Client: The target is a NIPSNAP protein from Bacillota, possibly just one domain of it: MQVELTKFRIKRDKSELVDEWMEFLKQNMQDALLSLDGEKMFVETIMRDTIGDREYLYWYSIQADDGETNSRAADCVDRRHIEYWNKCIDKAYRPKNLKNEVVMIPRRLKEYMNTLEKEEPVEV

The starting binder is: SKEDEIRWKKIDSLVALAEQAVADGDPELAESYIKQAAKLAREKYGRMMVKSLYYHLDNLKKALQ

The two are predicted to dock like this:
């Protein structure tokens, strides 16, 4: 299980475009969730904060160890999502994965995630 | 940090090599360069940076057609 928190800086003139981006995700939640399922992404949360005169996104995720190899993501929502990222994120402030100090997941939930991690796509 | 600066410059170089490989008609070589860039990015810059690299490769390939 991979737990990741990445810090990105928003470009100075892109605050409103980030608002549009977040609304796009909210309005397309079902397709976004299909994309997450295809990547075995258990949780993805995007948070915004202002520090001084700059804005930042904190991107939190919990994913199965083999998530990338099993992706069945819907391309159109994922492509627009990536396009927003490219337009809004100030790469002059290099993205940074923060250090994990401790990950606490209650046993029952962790065991359920492990079951989903090994699950193959089958007919229901 | 100096390590982070070297890593970032290496990624830029690999992306430039991928762009040239596509221009030369070798999309498999371009993909190899993007995979190398993605490995360097994965631990430090997050999964969206990796997705952006593959998105760029996909766009480069489509521009040749």
């Amino acid at each position: 299980m991979q737990v990741e928190l990445t810090k990105f800086r928003i470009k100075r003139d892109k605050s409103e475009l980030v608002d549009e981006w977040m609304e796009f995700l909210k309005q397309n939640m079902q397709d976004a969730l299909l994309s997450l399922d295809g990547e075995k992404m258990f949780v993805e949360t995007i948070m915004r904060d202002t520090i001084g005169d700059r804005e930042y996104l904190y991107w939190y995720s919990i994913q199965a160890d083999d998530g990338e190899t099993n992706s069945r993501a819907a391309d159109c929502v994922d492509r627009r999502h990536i396009e927003y990222w490219n337009k809004c994120i100030d790469k002059a402030y290099r993205p940074k994965n923060l250090k994990n100090e401790v990950v606490m997941i209650p046993r029952r939930l962790k065991e359920y995630m492990n079951t989903l991690e090994k699950e193959e796509p089958v007919e229901v | 940090s100096k390590e982070d600066e070297i890593r970032w410059k290496k990624i830029d170089s690999l992306v430039a090599l991928a762009e040239q490989a596509v221009a030369d008609g070798d999309p498999e070589l371009a993909e190899s360069y993007i995979k190398q860039a993605a490995k360097l990015a994965r631990e430090k810059y997050g999964r969206m940076m990796v997705k952006s690299l593959y998105y760029h490769l996909d766009n480069l390939k489509k521009a040749l057609q």

Consultant: Every structure and outcome here is computed, not measured, with each effect judged by comparing predicted interfaces.

Client: For the first trial, how would binding shift if the binder took on R47Q?

Consultant: It would probably not shift. Binder R47, in helix 3, forms a salt bridge with target E39 and contacts M41 and Q63. Glutamine instead hydrogen-bonds to target S61 and rests on T69, while binder R42 gains hydrogen bonds that may compensate. The starting sequence remains the working design.

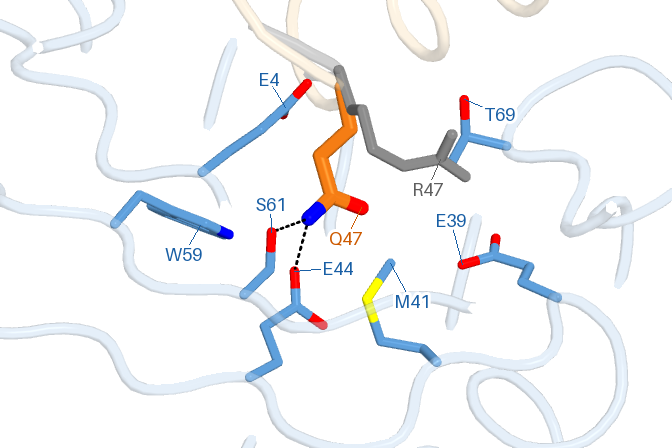
R47Q near target E39, M41, S61 and T69, with the old side chain gray, the new one orange and target residues blue. The close-ups each come from a single predicted structure, whose polar contacts are dashed; a bond that most other predictions lack is treated as absent in the text.

Client: State whether W8R is favourable or unfavourable for binding.

Consultant: Unfavourable, by prediction, so it is dropped. In helix 1, the tryptophan lies against target K91, R94 and P95. Arginine offers only a hydrogen bond to the K91 backbone, probably giving up a broad packing surface while bringing positive charge to a positive loop.

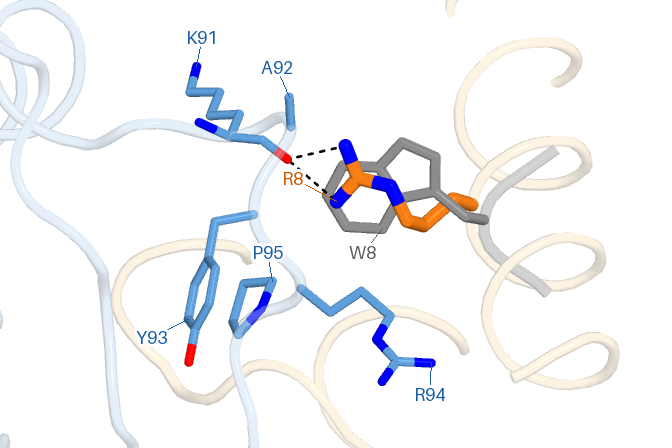
W8R beside target K91, R94 and P95.

Client: What is the expected binding outcome of Y45K/R47E/M48T?

Consultant: Probably greatly diminished binding, and we discard it. In helix 3, Y45 covers target P95, R47 pairs with E39, and M48 sits among W59, H81, I82 and W85. The variant cannot be placed reliably. Losing hydrophobic bulk and reversing a charge are both plausible causes.

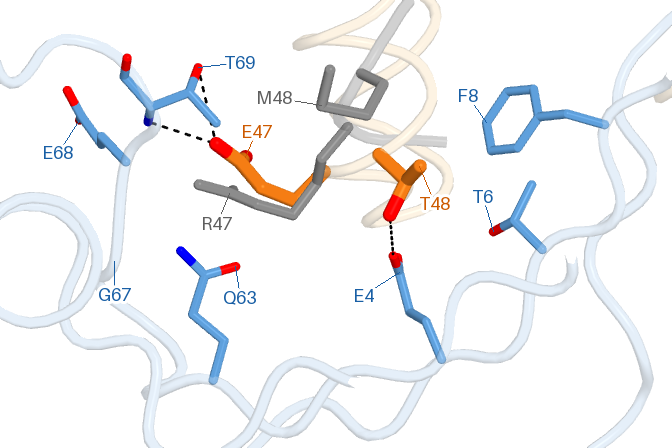
R47E/M48T with target E4, T6, F8, Q63 and T69.

Client: How would binding shift with Y45F?

Consultant: It would probably strengthen, and this becomes the working design. Either ring packs against target P95, and binder D4 actually loses its salt bridge to target R94, so the contacts don't explain the gain. Perhaps this spot prefers a ring without a polar hydroxyl.

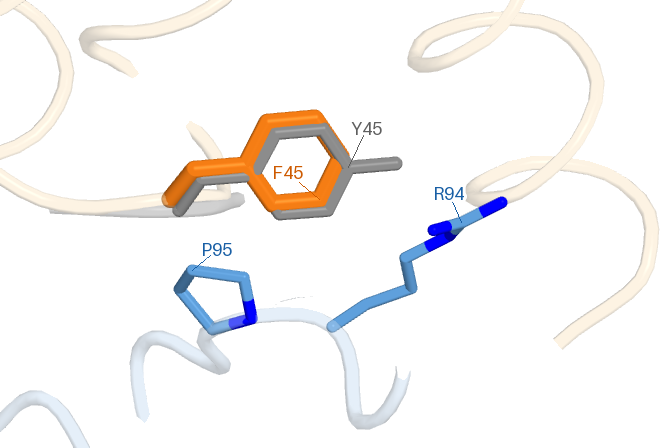
Y45F beside target R94 and P95.

Client: Is W8L/R42T/R47M favourable or unfavourable?

Consultant: Strongly unfavourable in the prediction, so it is set aside. The replacements remove the large W8 ring, the loop residue R42 that hydrogen-bonds to target Q2, and R47's salt bridges to target E39 and E44. No dependable pose emerges, and the blame cannot be apportioned.

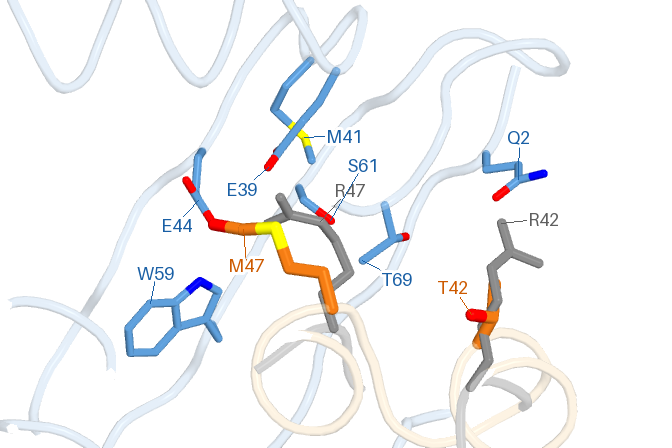
R47M/R42T with target Q2, E39, M41, E44 and T69.

Client: What is the expected outcome of R42Q/E43D/Y55I?

Consultant: Probably improved binding, and all three enter the working design. Loop residues 42 and 43 give up hydrogen bonds to target Q2 and N97 and now only graze the surface. In helix 3, I55 keeps tyrosine's packing on target R79, I82 and E83, without its hydrogen bond to E83.

The binder also repositions: its K44 settles onto target T6 and F8, and its D12 pairs with target R94, while W8 leaves K91 and P95. The new fit may explain the gain, but no single replacement can claim it.

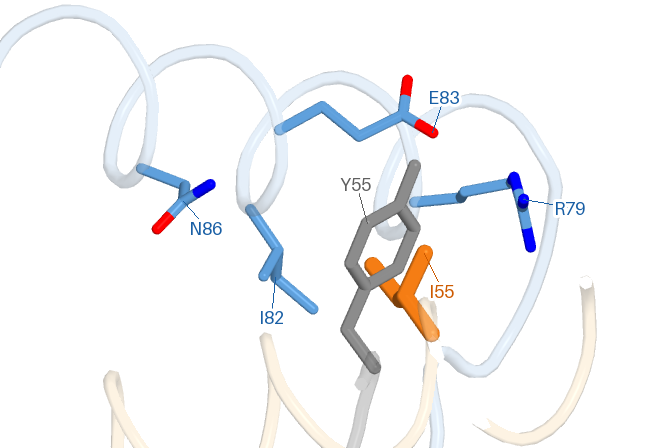
Y55I against target R79, I82 and E83.

Client: How would binding shift with A38Y/K51M/Y54F?

Consultant: It would likely weaken sharply, and we keep none of them. Binder A38, in helix 2, sits against target N70, K51 bridges to E39, and Y54 leans on R72. The variant's placement is uncertain. Tyrosine may crowd the space alanine fits, and methionine cannot form lysine's salt bridge.

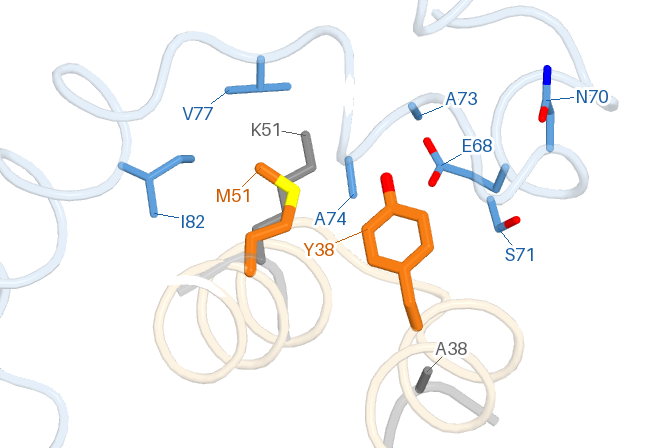
K51M/A38Y with target N70, S71, A73 and I82.

Client: State whether R7K/K51R/L57I is favourable or unfavourable.

Consultant: Predicted to be unfavourable, so it is left out. R51 keeps lysine's contacts with target E39 and I82 and adds a salt bridge to D78. Binder positions 7 and 57 lose their faint contacts with target N97 and R72, and binder K44 comes off target W59. An added salt bridge is no guarantee of a better interface.

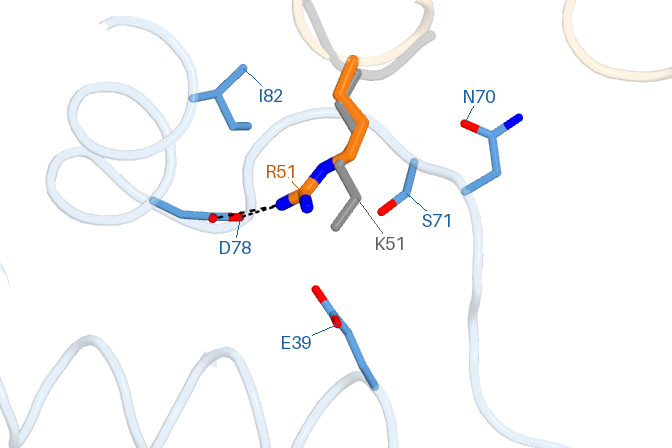
K51R near target E39, D78 and I82.

Client: What is the expected outcome of D12Y/D43Y/F45L?

Consultant: Probably much weaker binding, so the working design stands. Binder F45 now nestles among target F8, W85, K91 and P95, whereas leucine makes no lasting contact. Y12 forfeits the salt bridge to target R94, Y43 finds no partner, and the pose moves. Losing the ring may matter, though it is not tested alone.

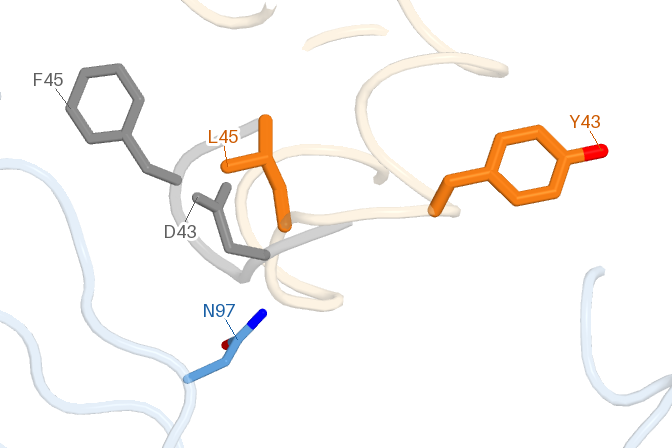
F45L/D43Y with target N97, the old binder laid onto the new pose.

Client: How would binding shift with K44R?

Consultant: It would likely weaken, so lysine stays. At the start of helix 3, K44 lies across target T6, F8 and W59 and pairs with target E44. Arginine retains these, adding a salt bridge to target E4 and a hydrogen bond to S61. The contacts don't account for the loss; its broader tip may fit less comfortably.

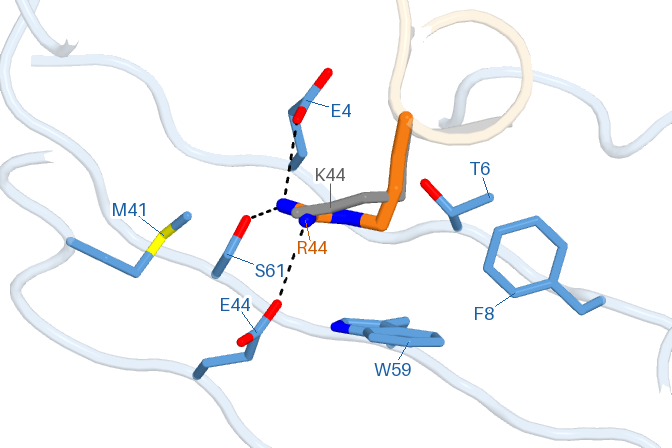
K44R with target E4, T6, F8, E44, W59 and S61.

Client: Is K44R/M49Q favourable or unfavourable?

Consultant: Strongly unfavourable, as modelled, and it is dropped. R44 makes the same contacts as in the previous trial, so the further decline points to M49Q. Methionine packs against target W85 and K91, while glutamine keeps only W85. A polar amide probably suits that hydrophobic surface poorly.

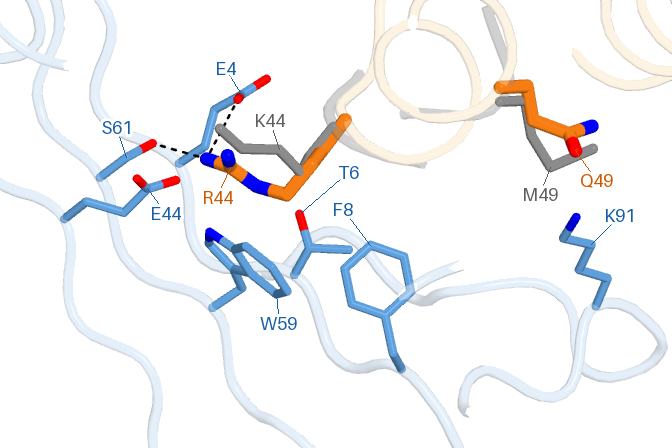
K44R/M49Q with target T6, F8, E44, W59 and K91.

Client: What is the expected outcome of F45Y/R47H/K51Y?

Consultant: Probably diminished binding, so we move on without it. Y45 keeps target F8 and P95 but loses W85 and K91, consistent with the earlier preference for phenylalanine. H47 gives up arginine's salt bridge, now to target E4. Y51 spreads over target A73, A74 and V77 but trades the E39 salt bridge for a hydrogen bond. Any of these could contribute.

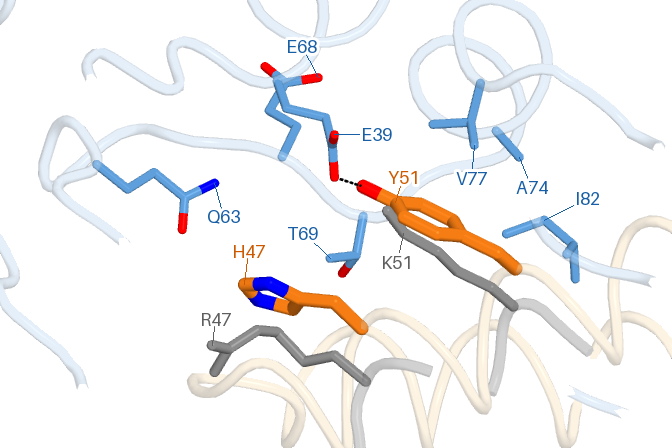
K51Y/R47H with target E39, T69, A74, V77 and I82.

Client: How would binding shift with S52V/N59D?

Consultant: It would probably strengthen, and both join the working design. In helix 3, valine gives up serine's hydrogen bond to target N86 but packs against both N86 and W85. Binder D59 turns asparagine's hydrogen bond with target R79 into a salt bridge. Each looks well matched, though their shares cannot be separated.

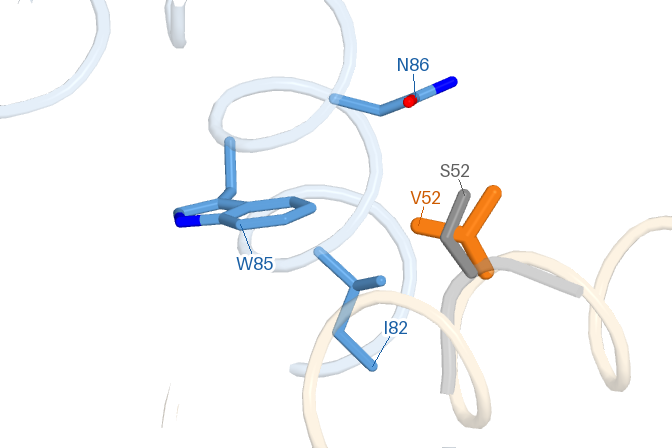
S52V against target I82, W85 and N86.

Client: State whether V52F/I55A/D58F is favourable or unfavourable.

Consultant: Predicted to be highly unfavourable, so it is discarded. F52 contacts target I82 and N86 but leaves W85, alanine falls short of I55's packing on R79 and I82, and F58 loses the salt bridge to R72. Binder M48 also lifts off target W59 and I82, suggesting that the helix no longer sits snugly.

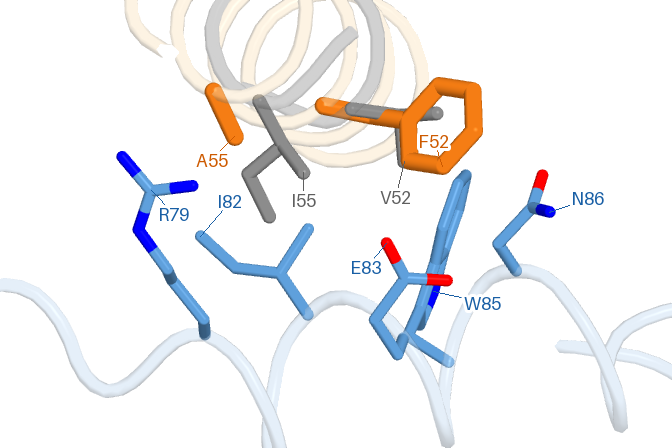
V52F/I55A with target R79, I82, W85 and N86.

Client: What is the expected outcome of E31Q/D59L?

Consultant: Probably diminished binding, so both acids stay. Binder E31, in helix 2, pairs with target R72, and D59 with R79. Glutamine merely brushes R72 and leucine has no stable partner. Binder D58 picks up R79, apparently without making up the difference.

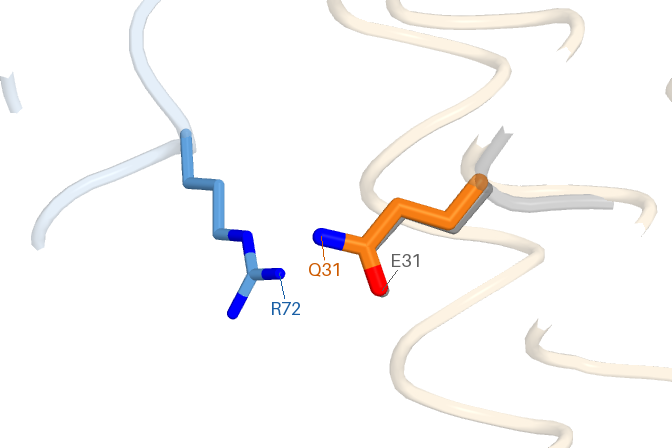
E31Q beside target R72.

Client: How would binding shift with F45Q/M48Y/K51D?

Consultant: It would likely weaken, and none is kept. Q45 retains much of the ring's packing and hydrogen-bonds to the target K91 backbone. Y48 hydrogen-bonds to target H81 but loses methionine's contact with W59 and I82. D51 puts an acid where lysine paired with target E39. The new hydrogen bonds seem not to repay those losses.

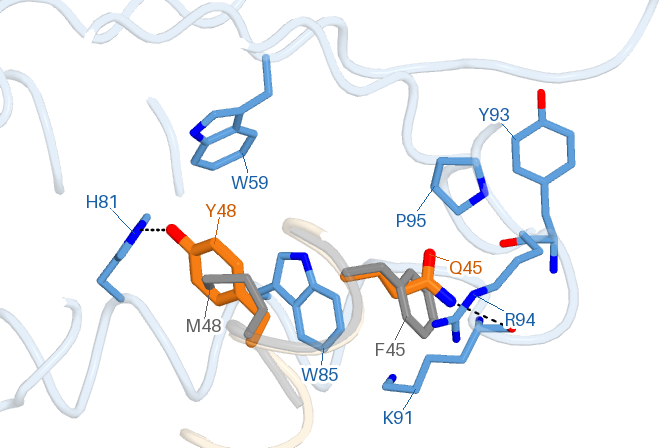
F45Q/M48Y with target W59, H81, W85, K91 and P95.

Client: Is D4A/R7Y/K51R favourable or unfavourable?

Consultant: Neither; it looks neutral in the prediction, and the working design is unchanged. Binder D4 and R7, in helix 1, only skim target N97, and their replacements make no lasting contact. R51 again pairs with target E39 and D78. Arginine seems tolerable here, so the earlier decline with K51R may reflect its companions or the different background.

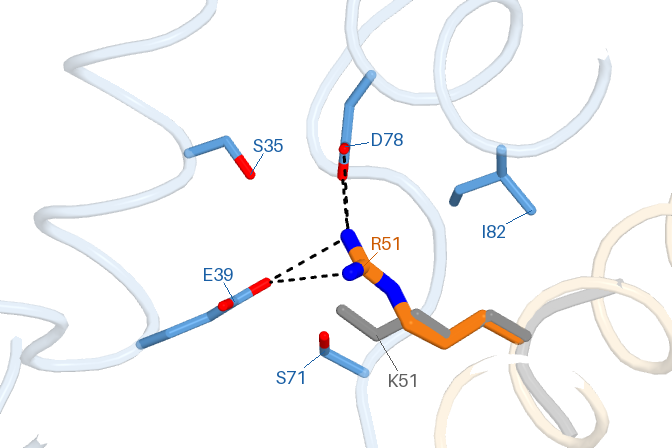
K51R with target E39, D78 and I82.

Client: What is the expected outcome of K44W?

Consultant: Probably greatly diminished binding, so lysine is retained. Tryptophan still covers target T6, F8 and W59 and reaches M41, but it cannot form the salt bridge to target E44, and binder M48 loses target W59. Since arginine also does worse, this site seems to need a slender shape as well as positive charge.

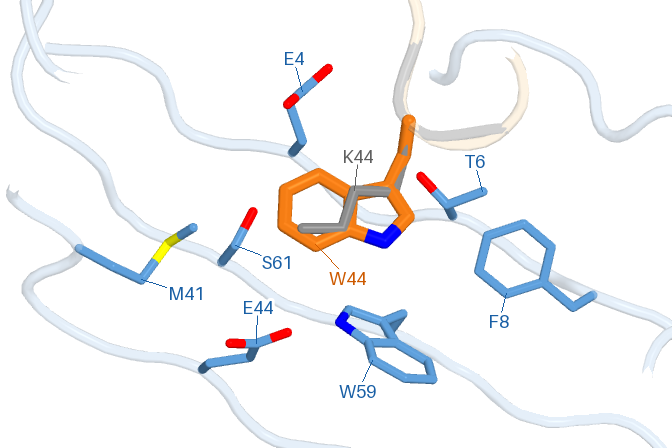
K44W with target T6, F8, M41, E44 and W59.

Client: Which design comes out best, and what does this target want from a binder?

Consultant: The best carries R42Q/E43D/Y45F/S52V/Y55I/N59D, has a confidently modelled interface and is predicted to bind far better than the start: SKEDEIRWKKIDSLVALAEQAVADGDPELAESYIKQAAKLAQDKFGRMMVKVLYIHLDDLKKALQ

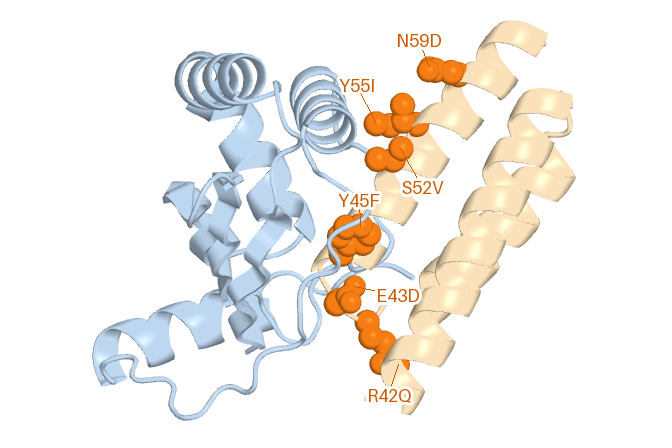
The final complex, with the target pale blue, the binder pale orange and the side chains that differ from the start as orange spheres.

Consultant: The predictions favor an interface carried by binder helix 3. It wants lysine at 44, stretching over target T6, F8 and W59 to E44, and phenylalanine at 45, among target F8, W85 and P95. Methionines at 48 and 49 cover target W85, and compact hydrophobic residues follow: valine at 52 by target W85 and N86, and isoleucine at 55 on R79 and I82.

Around that core, they favor complementary charges: a basic residue at binder 51 for target E39, and acids at binder 12 for target R94, at 31 and 58 for R72, and at 59 for R79. Binder 4, 7 and 47 appear more forgiving. Much of this comes from grouped replacements, so the clearest preferences are K44, F45, M49 and, in the starting pose, W8.

The predictions argue against bulkier residues at 44, polar side chains in the hydrophobic core, arginine at 8, and stripping the acids that face the target's arginines. Extra hydrogen bonds and salt bridges do not reliably help, and appear to count most when the side chain also fits.